# Editing a nanobody against a flavoprotein domain-containing protein

The target was a flavoprotein domain-containing protein: MTTWRQGKGVLYVVACGSSKAELVYAFVARAQEEGWNVCAIVTPSAKKFLNIPLLSKVTGYPVRSEYKQPDEPDLLPRADGIVVLPATFNTINKWALGISDTLAVGILSEYTGLHTPIVAVPCCSGGLDTNPAFRRSLRMLKRYGIHVLSNESLTSDPFLNETILDNLTRGRE

The starting nanobody, numbered sequentially, was: QLQLVESGGGLVQAGGSMRLSCAASRNLSSFRSGWHRQAPGKQRELVAKITRNSQYYADSVKGRFTISRDNTKNTVYLQMNSLKVEDTAVYYCAAGQSTSGTVYWGQGTQVTVSS

In silico complex, binder last:
Amino acid sequence: MTTWRQGKGVLYVVACGSSKAELVYAFVARAQEEGWNVCAIVTPSAKKFLNIPLLSKVTGYPVRSEYKQPDEPDLLPRADGIVVLPATFNTINKWALGISDTLAVGILSEYTGLHTPIVAVPCCSGGLDTNPAFRRSLRMLKRYGIHVLSNESLTSDPFLNETILDNLTRGRE
Amino acid sequence: QLQLVESGGGLVQAGGSMRLSCAASRNLSSFRSGWHRQAPGKQRELVAKITRNSQYYADSVKGRFTISRDNTKNTVYLQMNSLKVEDTAVYYCAAGQSTSGTVYWGQGTQVTVSS
Repeated sequence: MTTWRQGKGVLYVVACGSSKAELVYAFVARAQEEGWNVCAIVTPSAKKFLNIPLLSKVTGYPVRSEYKQPDEPDLLPRADGIVVLPATFNTINKWALGISDTLAVGILSEYTGLHTPIVAVPCCSGGLDTNPAFRRSLRMLKRYGIHVLSNESLTSDPFLNETILDNLTRGRE
Repeated sequence: QLQLVESGGGLVQAGGSMRLSCAASRNLSSFRSGWHRQAPGKQRELVAKITRNSQYYADSVKGRFTISRDNTKNTVYLQMNSLKVEDTAVYYCAAGQSTSGTVYWGQGTQVTVSS
């Protein structure tokens, strides 16, 4: 039996469908260096952007994408924090409205109600990032207490992983 | 706004040492700081970063380079030892605000390592 050492807890990384989903690999490694126990959850559309077996190997947990049977126990430990990396237009809008039609958005909806620290890293461009519904959704998530990073963070922050990790802990002191 | 100015670059022979400085216009205590470099024809790459309690180094420089910070002087340093020709690049200082993710860059300083 491995002696449990003091760590930061369980961190869920929720990846959405974007070519930027590959950023989760470096983030997982960085979060583990900080003492997080990382579990990955992916939207159905994110599967085509990720090597799921690799992600499961590096986290040490099954990668979840689908709801289990309604009466089956949860296969993952409870989260102490959540990162949505990347958070797409579709996911942000559904999340803000409480539309829980995938495992990923269902988890986000549940933990938003539990006031667990959640960081969202938006990945949205073109006319979608100026869409009025999207902007309203970002404001709604901020009102729920979600730490929503700027839309430029994915492409312009050379410290992105550290920015995410700081947001998970700074508001909890 | 944060302004960053690099200094200390120049020509050095392989095996030599050099110290780069990055002077900030404001206190850096709420910022993460780092050094990146860009060789001709290559993408800009991370060299080192420093946070409140930790330093991170690219594998190519680990053991040879040391990043440090003096918050009382608003300055970030990069000590470069055992320099190789492959270290030739423009070196850029970066500082990122902790939670906002706003990032500031310096203008860069040339480091040239001759054989």

All structures and outcomes here were computed, not measured in a laboratory.

## CDR1 and the neighboring loops

The first candidate combined R32Y, S33M and S54R, and predicted affinity decreased. In the parent, binder R32 had packed against target F159, E162 and T163, hydrogen-bonded to T163 and formed a salt bridge with D166. The edited nanobody could not be placed reliably, leaving the cause unclear.

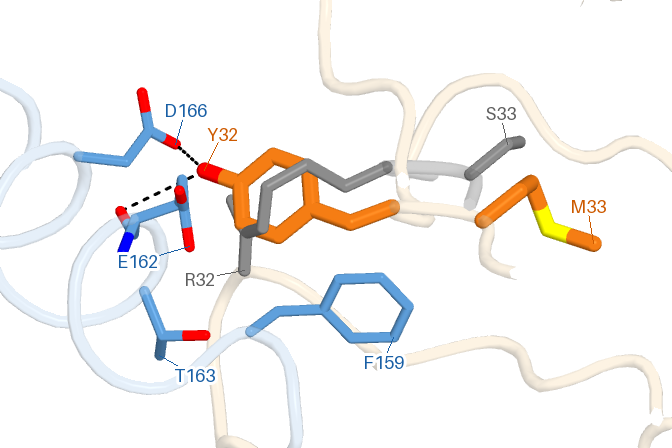
R32Y and S33M near target F159, E162, T163 and D166, with old side chains gray, new ones orange and target residues blue. Here and below, any dashes link polar atoms that lie close in one sampled model; a bond that most other predictions lack is treated as absent in the text.

Pairing S54R with G101D was computed to be unfavorable. Binder S54 had made no lasting contact, and G101 only grazed target D157 and T163. An aspartate there might repel D157, but no dependable pose emerged to support this.

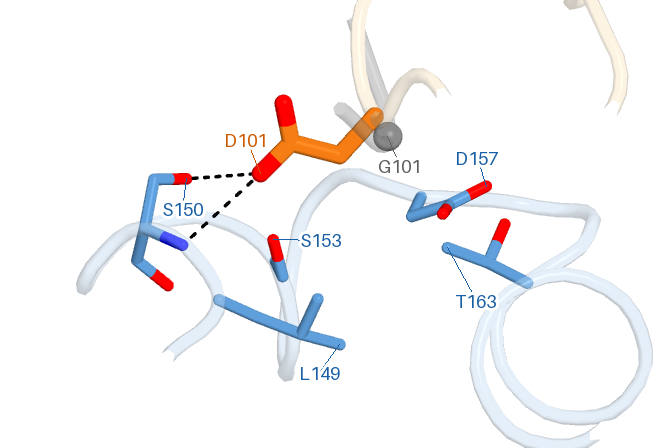
G101D with target S150, D157 and T163.

Predicted affinity also decreased with R32N, S33L and A95Y. Asparagine lacks the charge behind arginine's salt bridge, while the other edits enlarged residues that had just brushed target F159. Lost attraction or crowding was plausible, but the pose was uncertain.

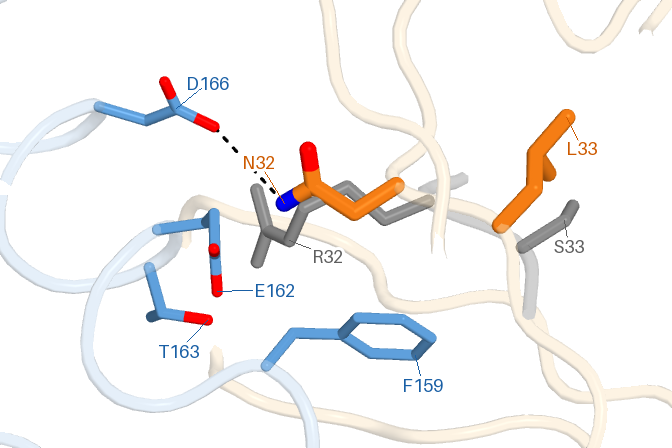
R32N and S33L near target F159, E162, T163 and D166.

## CDR3 and the target helix around D166

Together, R32Y, Q97E and T99G increased predicted affinity, and this candidate became the parent. Binder Y32 packed against target F159, E162 and D166, replacing the salt bridge to D166 with a hydrogen bond. Binder G99 gave up threonine's packing on target N167 and R170, but its backbone bonded to D166 as well as N167, perhaps helped by glycine's flexibility. Binder E97 made no stable contact. No single edit could be credited.

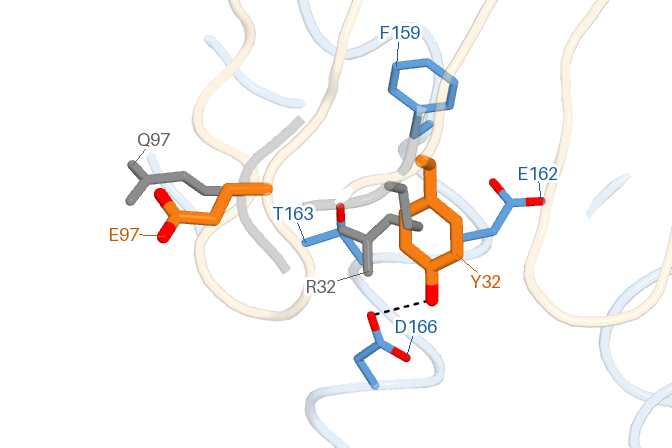
R32Y and Q97E with target F159, E162, T163 and D166.

S98K increased predicted affinity greatly and was carried forward. Local contacts did not explain this: serine had hydrogen-bonded to target D166 and, through its backbone, R170, whereas lysine only skimmed both. Binder R52, however, gained packing against target E34 and L165, suggesting an indirect benefit in CDR2.

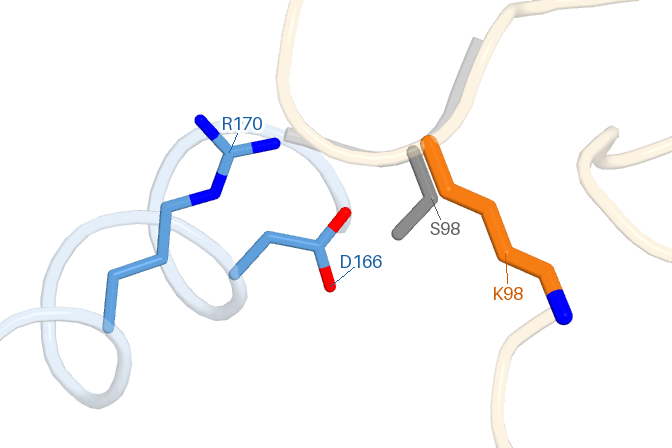
S98K beside target D166 and R170.

The combination of N53G and G96S was computed to be favorable, and both joined the parent. Binder position 53 lost a faint contact with target E34, while S96 packed against target F159, which glycine had scarcely reached. Binder T51 also gained packing on F159 and hydrogen bonds to target R30 and E162. Either edit could have been responsible.

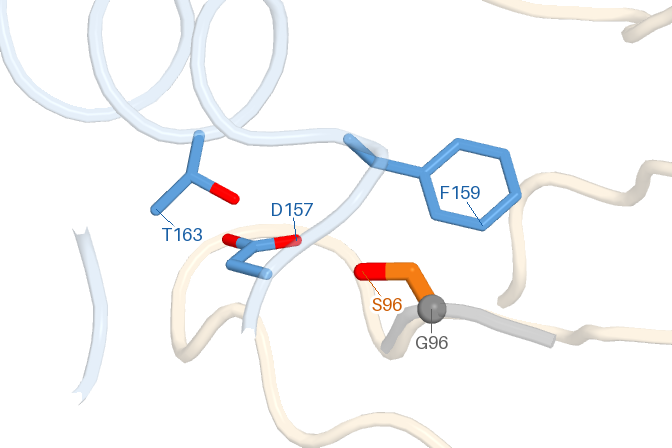
G96S near target D157, F159 and T163.

## CDR2 and target R30, E34 and E162

With T51N and G101D, predicted affinity decreased sharply. Binder T51 had linked target R30 and E162; in a shifted pose, N51 bonded to target D166 instead. Binder D101 hydrogen-bonded to target S150 but approached the similarly charged E152. Both the lost link and repulsion may have mattered.

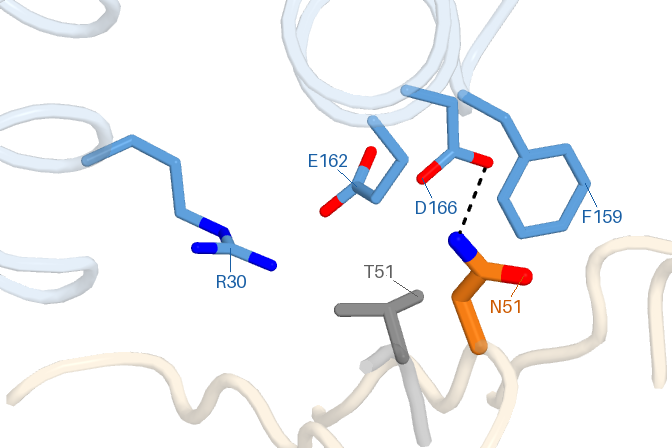
T51N with target R30, F159, E162 and D166.

R52H with G101K was computed to be strongly unfavorable. Although close to the positive target residues K8 and R30, binder R52 had formed salt bridges with target E34 and D166. Histidine, shorter and mostly neutral, probably could not replace them, though no reliable pose was obtained.

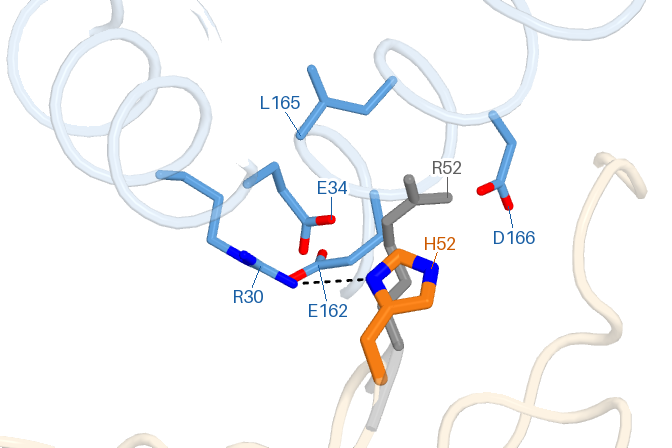
R52H among target R30, E34, E162, L165 and D166.

K49S alone caused a large decrease in predicted affinity. Serine still packed against target F159, but lysine's salt bridge with target E162 became a hydrogen bond. The pose moved, and binder T51 lost both hydrogen bonds. Lysine's charge and reach apparently anchored CDR2, despite the nearby positive target R30.

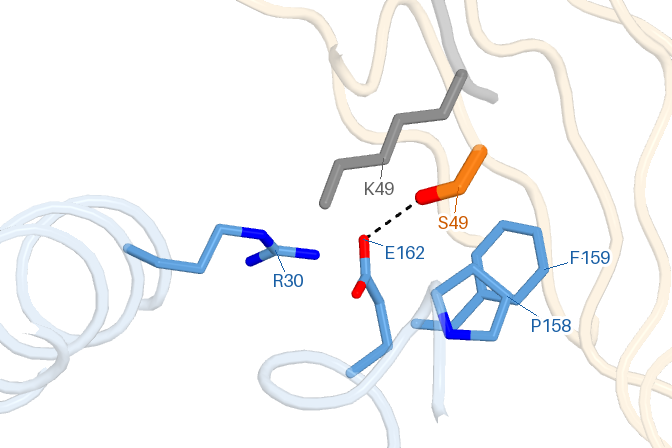
K49S near target R30, P158, F159 and E162.

A candidate carrying L28I and T51V was computed to be unfavorable. Binder position 28 had no persistent contact before or after. Valine kept the packing on target F159 and E162 but, lacking threonine's hydroxyl, lost the hydrogen bonds to target R30 and E162.

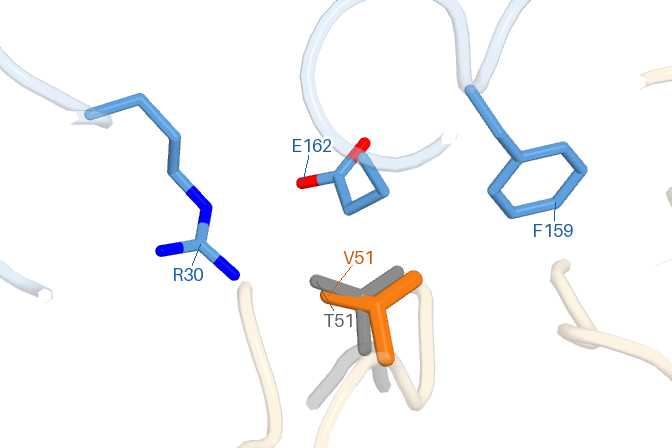
T51V with target R30, F159 and E162.

T51V by itself decreased predicted affinity greatly. Valine packed only against target E162, and binder R52 lost its packing on target E162 and L165. Because valine and threonine are similar in shape, this isolated edit pointed to the hydroxyl as the important feature.

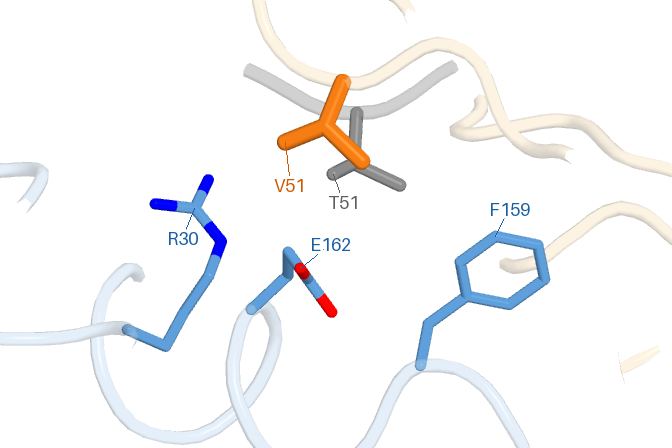
T51V beside target R30, F159 and E162.

When T51V was joined by S96A, the computed result was strongly unfavorable. Binder A96 preserved packing on target F159, while V51 again lacked both hydrogen bonds. T51V could have accounted for the loss, so alanine's effect remained unresolved.

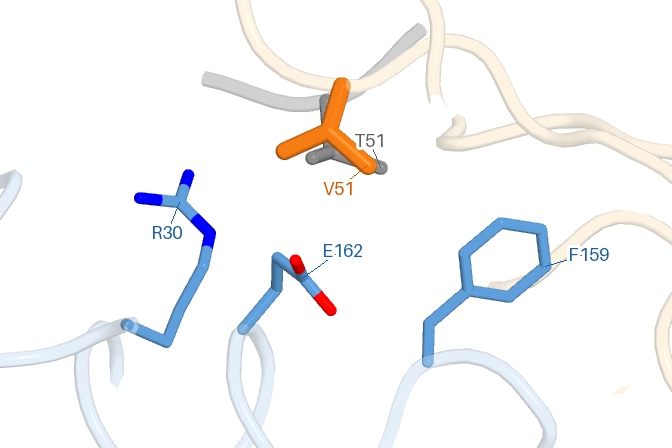
T51V near target R30, F159 and E162.

## The loops around target F159 and D166

Predicted affinity decreased steeply with S96D. Aspartate lost serine's contact with target F159; binder A94 also left that ring, and T51 lost its bond to target R30. A carboxylate is costly to strip of water and probably suited this aromatic surface poorly.

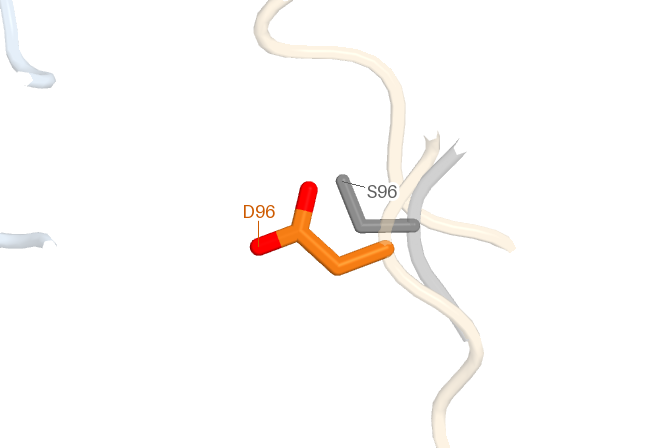
S96D, with the old binder laid onto the new pose.

R52Q and G101T together were computed to be highly unfavorable. Neutral glutamine could not reproduce arginine's salt bridges to target E34 and D166. That explanation remained tentative, because the pose was unresolved and both replacements of binder R52 came with edits at 101.

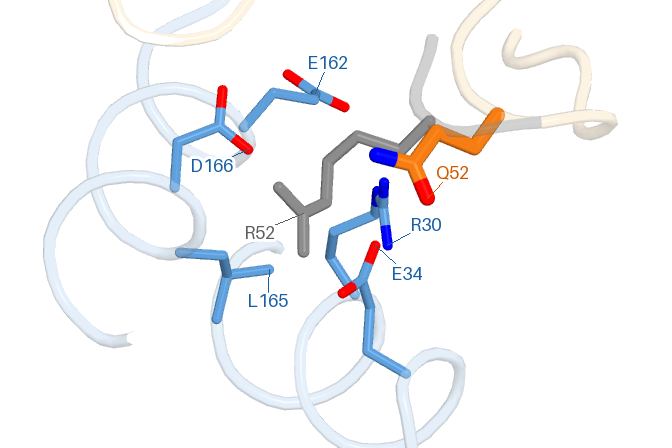
R52Q among target R30, E34, E162, L165 and D166.

Y32Q with Y56F decreased predicted affinity. Binder Q32 kept a hydrogen bond to target D166 but no longer packed against it, and binder G99 lost its backbone bond there. Binder F56 still lay against target R30 but lacked tyrosine's hydrogen bonds to target R30 and E33. Either edit might have been costly.

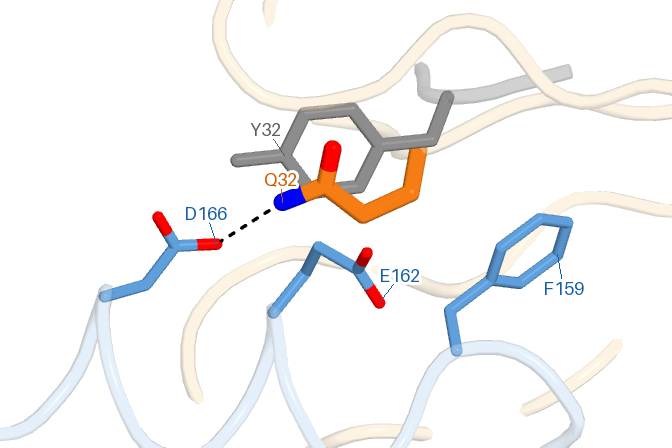
Y32Q with target F159, E162 and D166.

G99L left predicted affinity essentially unchanged, and the parent was retained. The backbone hydrogen bonds to target D166 and N167 persisted, while leucine added packing on D166 and R170. This position seemed to work mainly through its backbone, without requiring glycine.

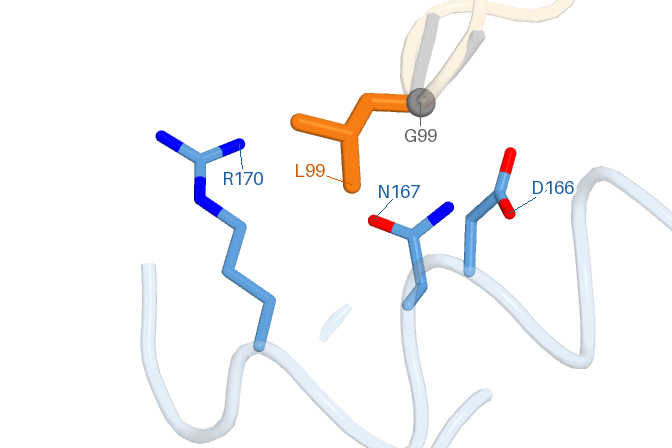
G99L beside target D166, N167 and R170.

Y32K was computed to be unfavorable. Lysine kept contact with target F159, bonded to T163 and formed a salt bridge with D166, but lost tyrosine's packing on E162 and D166. Binder T51 also lost its bond to target R30. In this parent, a broad ring appeared more useful than a charge pair.

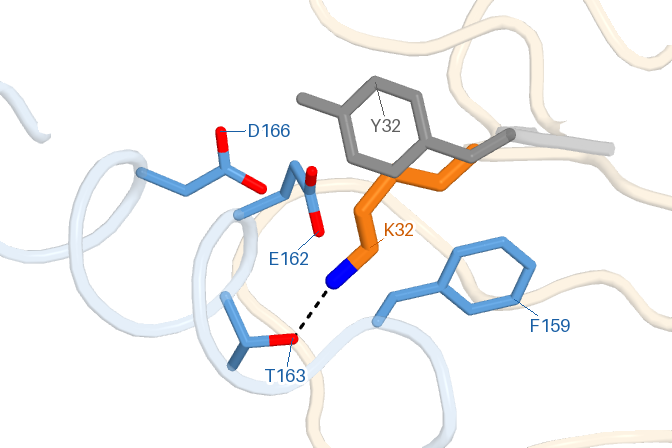
Y32K near target F159, E162, T163 and D166.

Combining S30D and T51V produced a large decrease in predicted affinity. Binder position 30 made no steady contact in either form. Binder V51 again lacked the hydrogen bonds to target R30 and E162, and a new bond from binder S96 to target D157 apparently did not compensate.

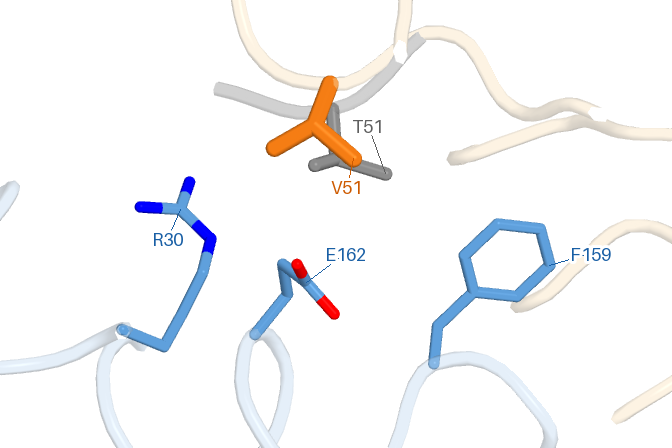
T51V alongside target R30, F159 and E162.

## The whole interface

The best design carried R32Y, N53G, G96S, Q97E, S98K and T99G. Its interface was modelled with confidence, and its predicted affinity was far above that of the starting nanobody.

Its sequence was: QLQLVESGGGLVQAGGSMRLSCAASRNLSSFYSGWHRQAPGKQRELVAKITRGSQYYADSVKGRFTISRDNTKNTVYLQMNSLKVEDTAVYYCAASEKGSGTVYWGQGTQVTVSS

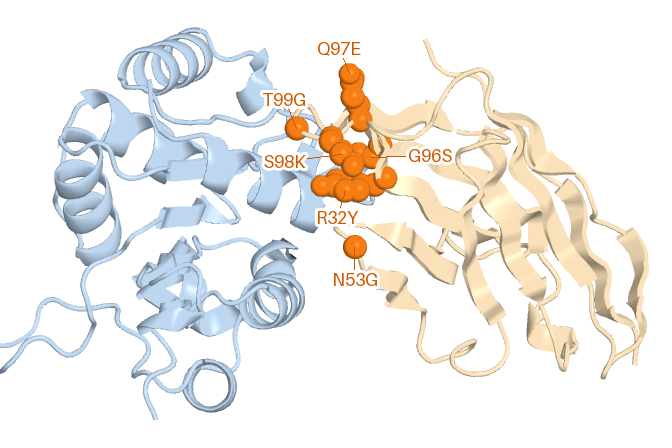
The final complex, with the target pale blue, the binder pale orange and side chains that differ from the start as orange spheres.

The predictions favored a binder that covered target P158 and F159 and offered polar partners to the adjacent helices. Binder H36, V103 and W105 packed on P158, although they were never varied. Around F159, the favored arrangement included an aromatic Y32 and the small, uncharged A94 and S96.

In CDR2, the clearest predicted preferences were for a long, positive K49 opposite target E162 and a hydroxyl at T51 linking target R30 and E162. Combined edits gave weaker support to binder R52, paired with target E34 and D166, and to the hydroxyl of binder Y56. In CDR3, lysine was strongly preferred to serine at 98 despite little direct contact, while 99 accepted glycine or leucine with its backbone bonds intact.

The models argued against serine at 49, valine at 51, aspartate at 96 and lysine at 32. Several of these edits also disturbed their neighbors' contacts, suggesting that the predictions favored preserving the whole CDR2 network over gaining one new bond.